User: The target is bacterial Calpastatin, with this sequence: MKDNISRFIKAQAGVYETALAEIKNGRKKSHWIWYIFPQLVNLGYSETAKYYGIKDMVEAKAYLANETLRQRLVEISNALLSLPKNDALEVMGSPDHLKLRSSMTLFALSDPECEVFRKVLDKYYEGRMDDKTVALLKNQEQGK

The starting design is an 88-residue minibinder: GAEETLKATKEVLADLRALEAVLEENRHDKKALVKIANRFDELSMRYQDLQVIFREQPLPPEARRELKKVVRQIARVMERMEEVLGEN

Where does it sit on the target?

Advisor: Binder helix 2 lies across target loops carrying R27, K29, H31, W34, Y45, S46, S94 and P95, and also reaches helical residues E47 and D96. Helix 3 and the binder's tail meet target P95, L98 and K132. All structures and outcomes here come from computation, not experiment. Each trial is compared with the template, the best design so far.

User: Trial 1 changes binder D41->A. What happens?

Advisor: D41, in helix 2, rests against target W34 and hydrogen bonds to S46. Predicted affinity falls sharply, and the variant cannot be placed reliably on the target. Alanine has no side-chain oxygen to accept the serine's hydrogen bond, so it probably removes an anchor.

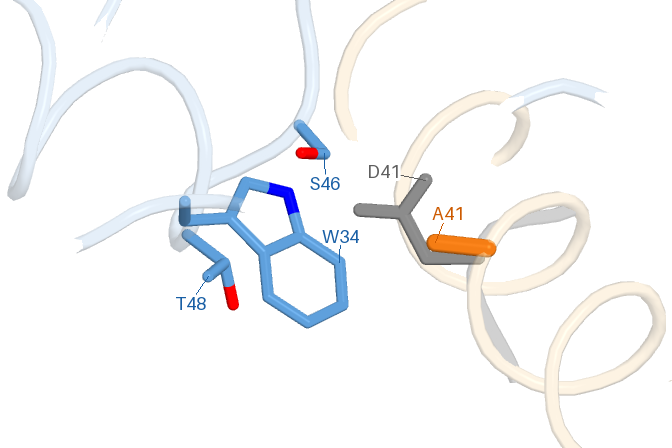
Binder D41->A is laid onto the earlier pose, with the old side chain gray, the new one orange and target W34, S46 and T48 blue. The close-ups each come from a single predicted structure, whose polar contacts are dashed; the description keeps to bonds found in a majority of the models.

User: Trial 2 pairs N38->L with E87->L. How does it fare?

Advisor: N38, in helix 2, touches target S46 and E47 and hydrogen bonds to the E47 backbone. E87, in helix 3, forms a salt bridge with target K132. The pair scores far below the template, with no dependable bound arrangement. Leucine can make neither polar interaction, though either loss could be responsible.

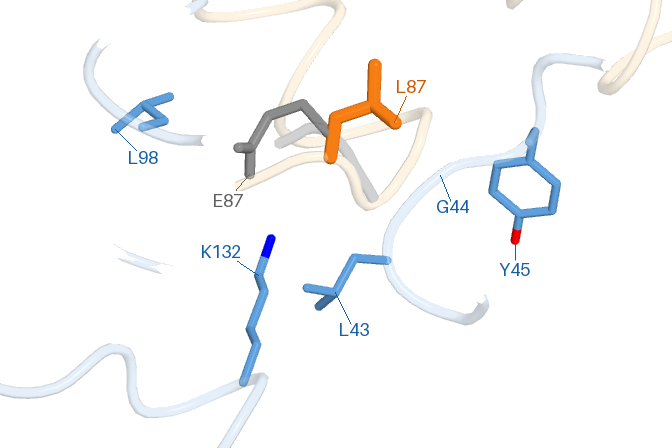
Binder E87->L is laid onto the earlier pose near target Y45, L98 and K132.

User: What about N88->H in trial 3?

Advisor: N88, the binder's last residue, leans on target L98. The change is predicted to be neutral. Histidine finds no lasting partner, and binder R55 comes near the similarly charged target K85. The tail's contact with L98 seems dispensable.

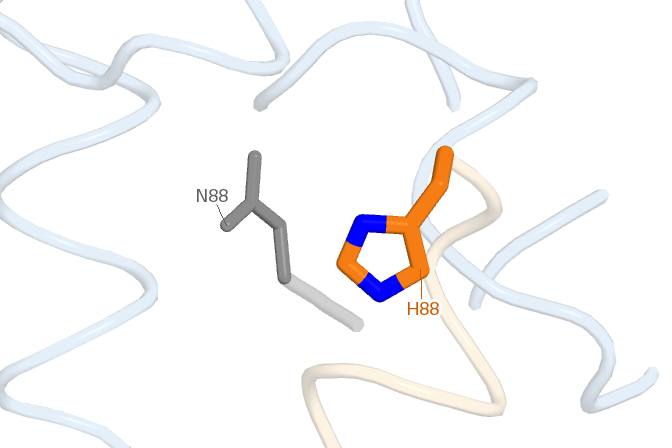
Binder N88->H is shown with the old binder laid onto the new pose.

User: And M45->S with N88->I in trial 4?

Advisor: M45, in helix 2, lies against target H31 and W34, while N88 touches target L98. Computed binding goes down. Serine keeps only H31, isoleucine meets target Y45 through packing and a backbone hydrogen bond, and binder N38 stops packing against target E47. The small serine or the relocated tail may be the cost, but the trial cannot separate them.

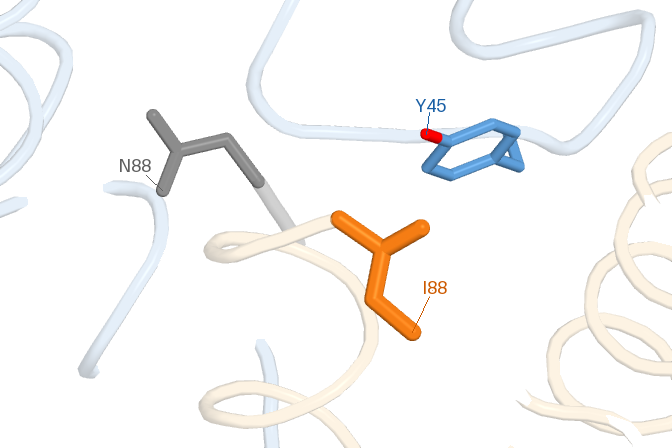
Binder N88->I appears beside target Y45, with the old binder laid onto the new pose.

User: Trial 5 is L85->N. What does that do?

Advisor: L85, in helix 3, only grazes target L43, G44 and Y45. Predicted affinity rises, and this variant becomes the template. N85 settles against Y45 and makes a backbone hydrogen bond with it, suggesting that the helix end fits this loop more closely.

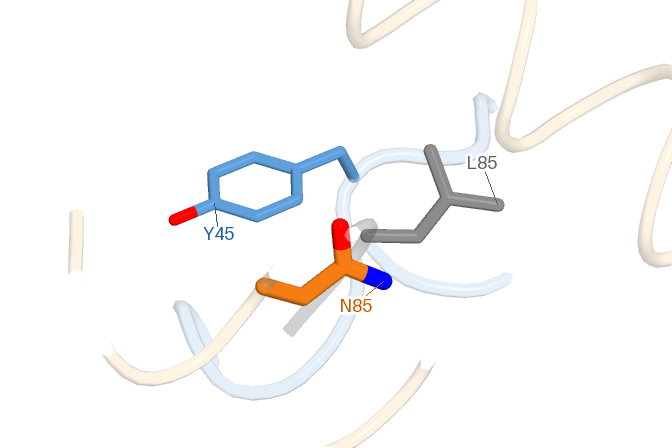
Binder L85->N is shown beside target Y45.

User: How do Q48->M and D49->M fare in trial 6?

Advisor: Both helix 2 residues hydrogen bond to target H31. Q48 also packs against it and bonds to target D96 and the S94 backbone. The pair is predicted to be strongly deleterious, and no reliable placement emerges. Methionine is a poor hydrogen-bonding partner, so this polar network probably collapses.

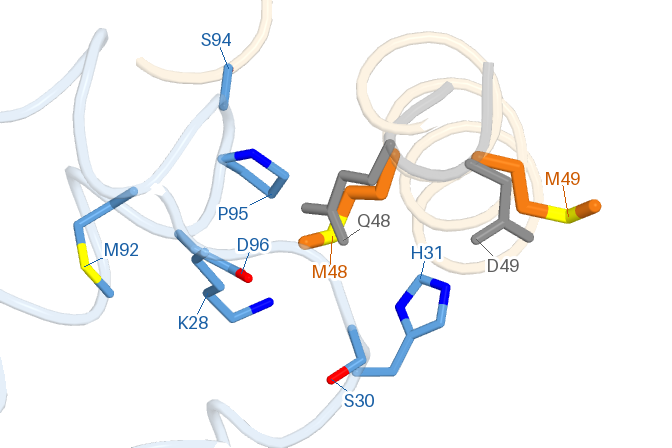
Binder Q48->M and D49->M are shown near target H31, S94, P95 and D96.

User: Trial 7 makes just D49->Y. What follows?

Advisor: D49 hydrogen bonds to target H31. Computed binding goes down steeply, leaving no trustworthy model of the complex. Position 49 therefore matters by itself. A compact carboxylate likely meets the histidine in a way that a bulky ring cannot.

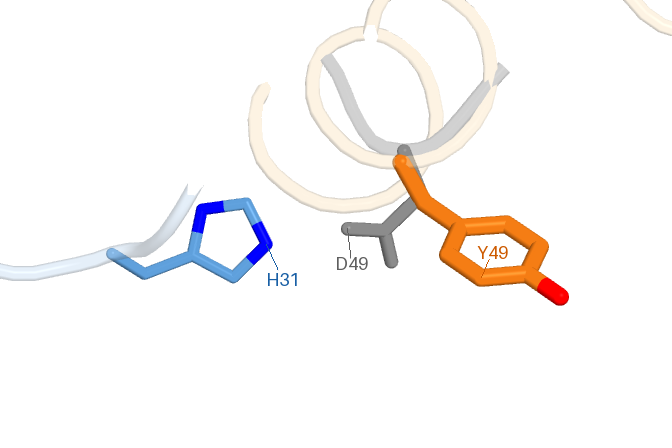
Binder D49->Y is laid onto the earlier pose beside target H31.

User: What does E79->Q do in trial 8?

Advisor: E79, in helix 3, brushes target L98. The variant scores level with the template. Glutamine makes the same faint contact, so the charge at this edge appears unimportant.

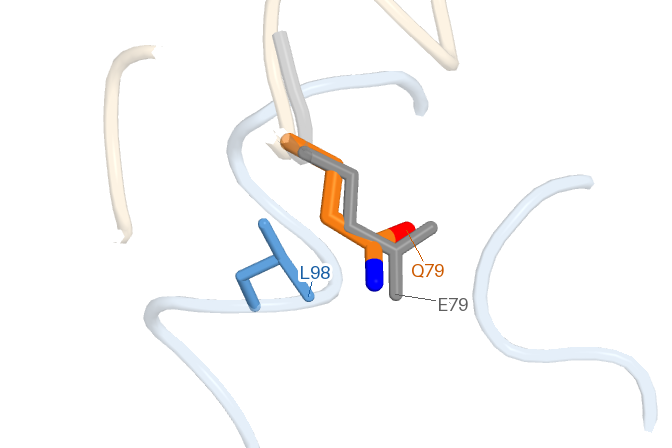
Binder E79->Q is shown near target L98.

User: Trial 9 combines V52->N and I74->H. What is the result?

Advisor: V52, in helix 2, touches target K29, while I74, in helix 3, has no consistent target contact. The pair is predicted to boost binding, and both changes enter the template. N52 keeps the K29 contact and hydrogen bonds to target R27 and the K29 backbone. H74 rests on target P95.

Elsewhere, binder V34 reaches target E47, binder M78 reaches target L98, and binder E82 forms a salt bridge with target K132, while binder N38, S44 and Q48 shed some packing. An amide plausibly suits the polar loop, and a histidine ring the proline, but neither change can take sole credit.

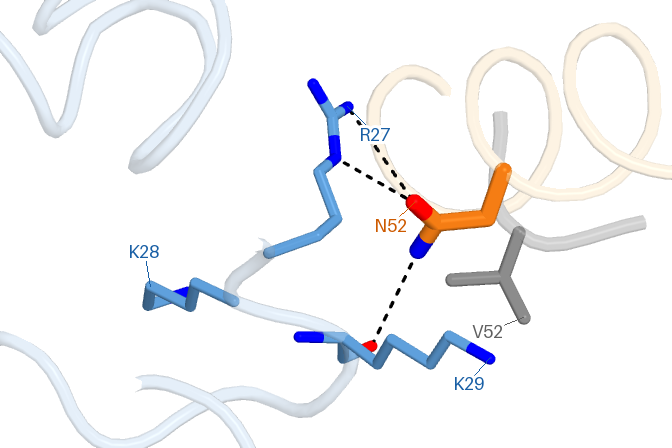
Binder V52->N is shown with target R27, K28 and K29.

User: And Y47->F in trial 10?

Advisor: Binder Y47, in helix 2, lies against target S94. Computed binding goes up, so F47 is carried forward. The ring keeps its contact, and binder Q51 now touches S94 and bonds to its backbone. Binder Q48 gives up its own bond to that backbone and packs against target P95. Removing the hydroxyl may let these neighbours settle more favorably around the loop.

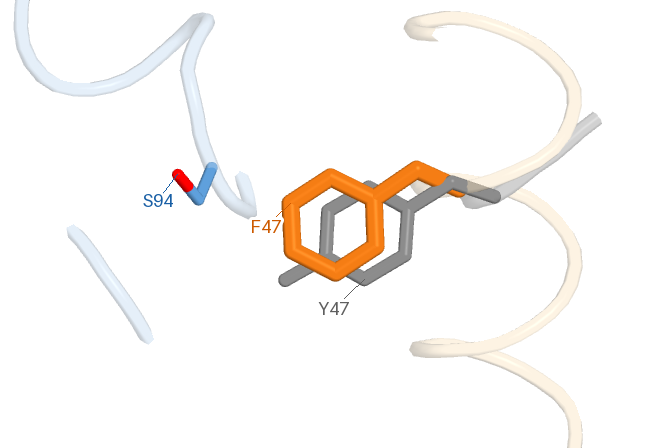
Binder Y47->F is shown beside target S94.

User: Trial 11 brings M45->T and R55->L. How does it compare?

Advisor: M45 contacts target H31 and W34. R55, also in helix 2, lies against target R27 despite their shared positive charge, and bonds to the target E90 backbone. Predicted affinity holds steady. Threonine keeps only H31 and leucine only R27, while binder N52 gains contacts with target K29 and binder M78 with target P95. These gains and the relief of repulsion may offset the losses, or the lost contacts may matter little.

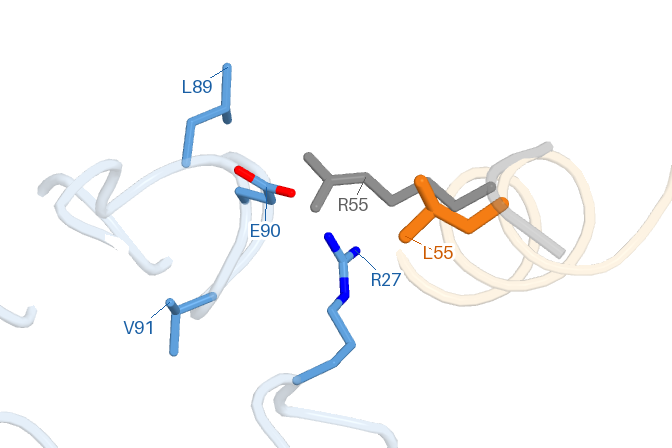
Binder R55->L is shown near target R27, L89, E90 and V91.

User: What of N38->H with H74->R in trial 12?

Advisor: N38 touches target E47 and bonds to its backbone, and H74 sits on target P95. The pair is predicted to diminish binding greatly. H38 only skims target S46, whereas R74 still reaches P95. Binder N52 loses its bond to target R27, and binder M78 shifts from target L98 to Y45. The missing backbone bond at position 38 is a plausible cause, though the arginine may contribute.

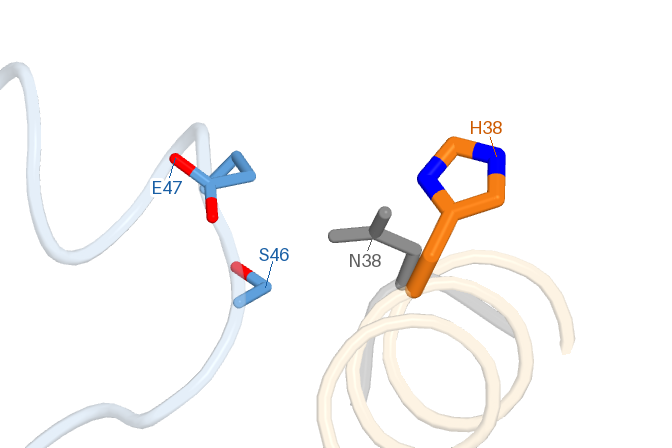
Binder N38->H is shown with target S46 and E47.

User: Trial 13 makes binder F47->E and N52->D. What happens?

Advisor: F47 rests on target S94, and N52 hydrogen bonds to target R27. This variant scores below the template. D52 forms a salt bridge with R27, but the new glutamate has no stable partner. Binder Q51 loses target S94, and binder Q48 trades target P95 for the S94 backbone. Losing the ring may outweigh the salt bridge and some new helix 3 contacts, although neither change is tested alone.

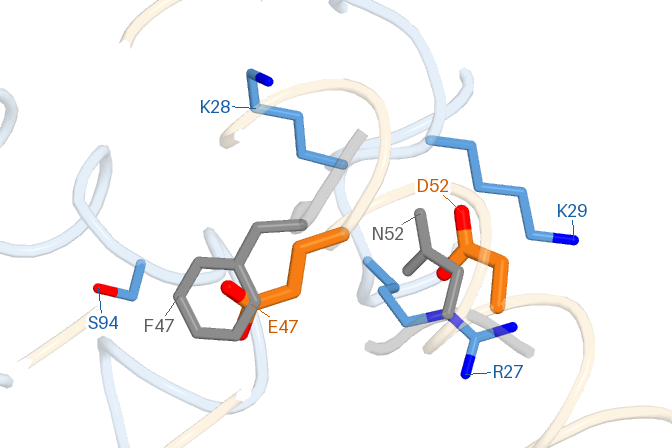
Binder N52->D and F47->E are shown with target R27, K28, K29 and S94.

User: How about N85->H in trial 14?

Advisor: In the current template, N85 simply packs against target Y45. Computed binding is essentially unchanged. Histidine keeps that contact, which probably explains the tolerance. New contacts from binder N38 to target E47 and from binder M78 to target P95 bring no evident gain.

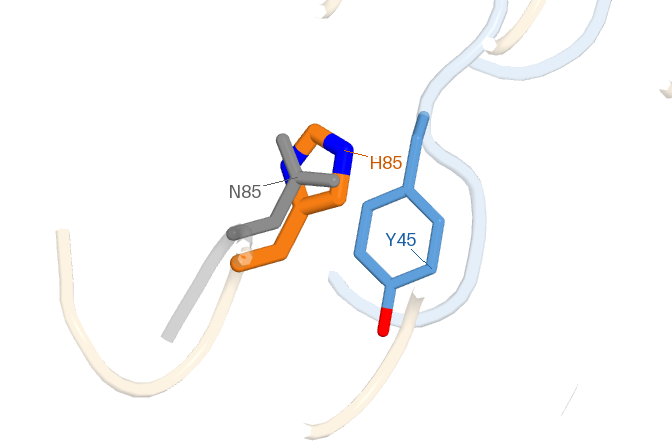
Binder N85->H is shown beside target Y45.

User: Trial 15 pairs H74->F with N85->F. What is predicted?

Advisor: H74 touches target P95, and N85 touches target Y45. Predicted affinity falls a long way. F85 stays on Y45, but F74 only grazes target S94 and P95. Binder Q48 loses its bond to target H31 and its P95 contact, and binder N52 loses its bond to target R27. Phenylalanine at 74 may seat poorly and disturb these polar contacts, though this pair alone cannot establish that.

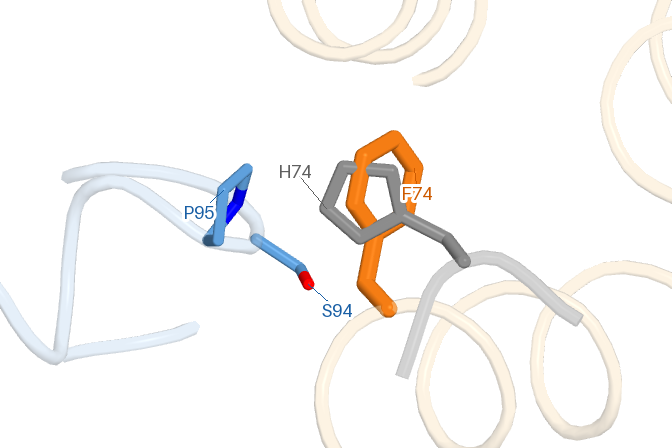
Binder H74->F is shown near target S94 and P95.

User: What does V34->H do in trial 16?

Advisor: V34, in helix 2, contacts target E47. The change is predicted to be neutral. Histidine lightly brushes target Y45 and K50, and binder D41 adds packing against target S46. Position 34 seems peripheral.

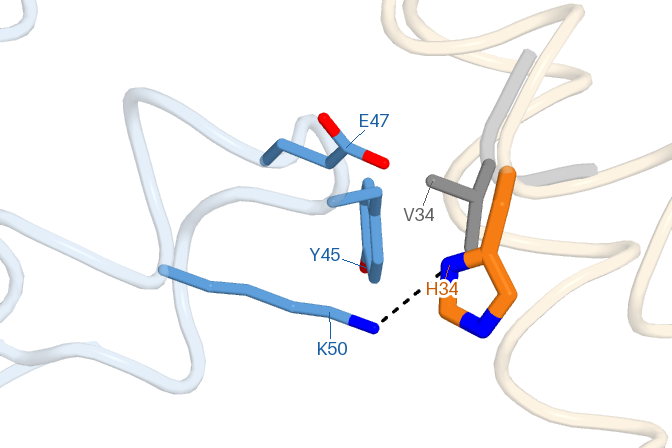
Binder V34->H is shown with target Y45, E47 and K50.

User: And M81->I in trial 17?

Advisor: M81, in helix 3, scarcely reaches target Y45. The variant scores about the same as the template. Isoleucine does pack against the tyrosine, but that extra contact apparently adds little.

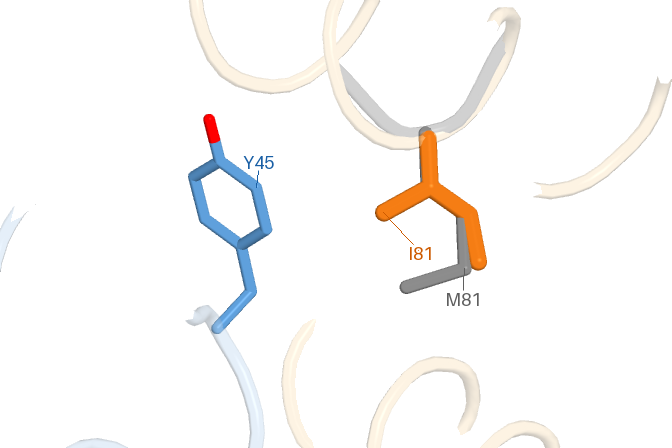
Binder M81->I is shown beside target Y45.

User: Trial 18 is N85->F alone. How does it fare?

Advisor: N85 lies against target Y45. Predicted affinity stays about where it is. Phenylalanine keeps the contact, while binder N38 adds a hydrogen bond to target E47 and binder D41 packs against target S46. Since F85 is tolerated, the drop in trial 15 likely comes from H74->F, alone or in combination with it.

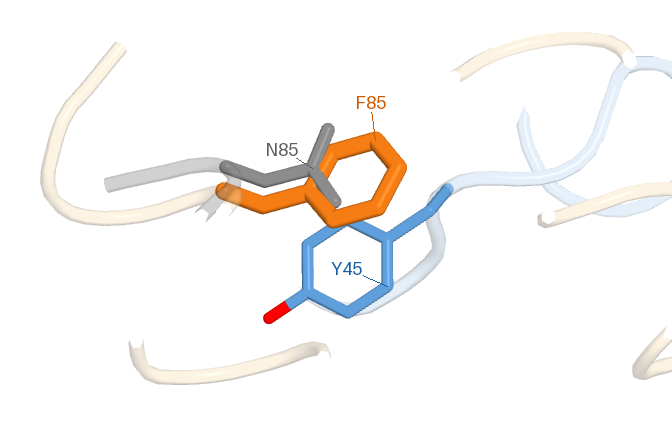
Binder N85->F is shown beside target Y45.

User: Trial 19 combines N38->D and Q51->E. What is the outcome?

Advisor: N38 touches target E47 and bonds to its backbone, and Q51, in helix 2, does the same with target S94. Computed binding hardly moves. D38 preserves both interactions, while E51 leaves S94 for a salt bridge with target R27. Binder Q48 swaps target P95 for the S94 backbone, and binder N52 gains contacts with target K29. It looks like an even exchange of polar partners.

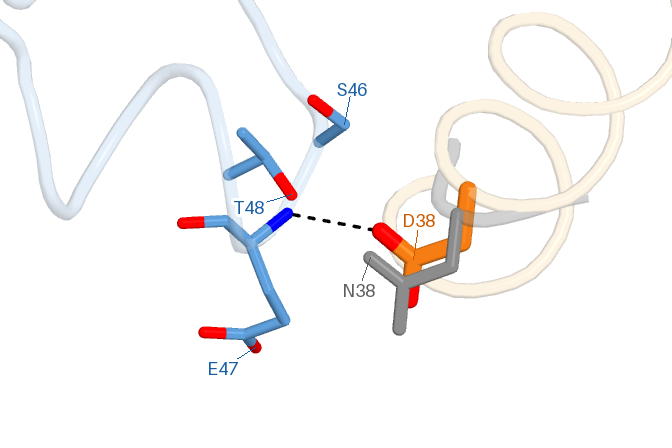
Binder N38->D is shown with target S46, E47 and T48.

User: Which design is best overall?

Advisor: The template from trial 10 scores far above the start and has a confidently predicted interface. It carries L85->N, V52->N, I74->H and Y47->F: GAEETLKATKEVLADLRALEAVLEENRHDKKALVKIANRFDELSMRFQDLQNIFREQPLPPEARRELKKVVRQHARVMERMEEVNGEN

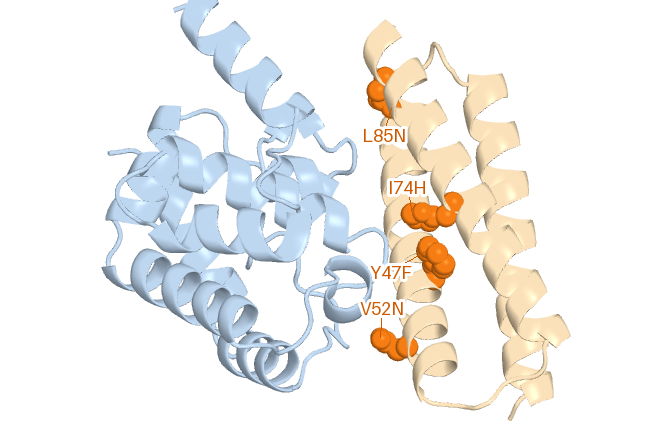
The whole final complex shows the target in pale blue and the binder in pale orange, with side chains that differ from the start as orange spheres.

User: What does this target want from a binder?

Advisor: The predictions favor a polar core on binder helix 2, with D41 meeting target S46 and W34, D49 meeting target H31, and Q48 bridging target H31 and D96. Binder position 38 appears to suit asparagine or aspartate, short side chains that bond to the target E47 backbone.

Around that core, they favor phenylalanine at binder 47 against target S94, and binder N52 and H74 together, facing target R27 and P95. At binder 85, asparagine scores above leucine, and histidine or phenylalanine serves about as well as asparagine against target Y45.

They disfavor alanine at binder 41, tyrosine at 49 and probably phenylalanine at 74. Paired changes also caution against methionines at 48 and 49, leucine or histidine at 38, and glutamate at 47. Single changes at binder 34, 79, 81 and 88 make little predicted difference, so an added contact at the rim is less promising than preserving the central hydrogen bonds.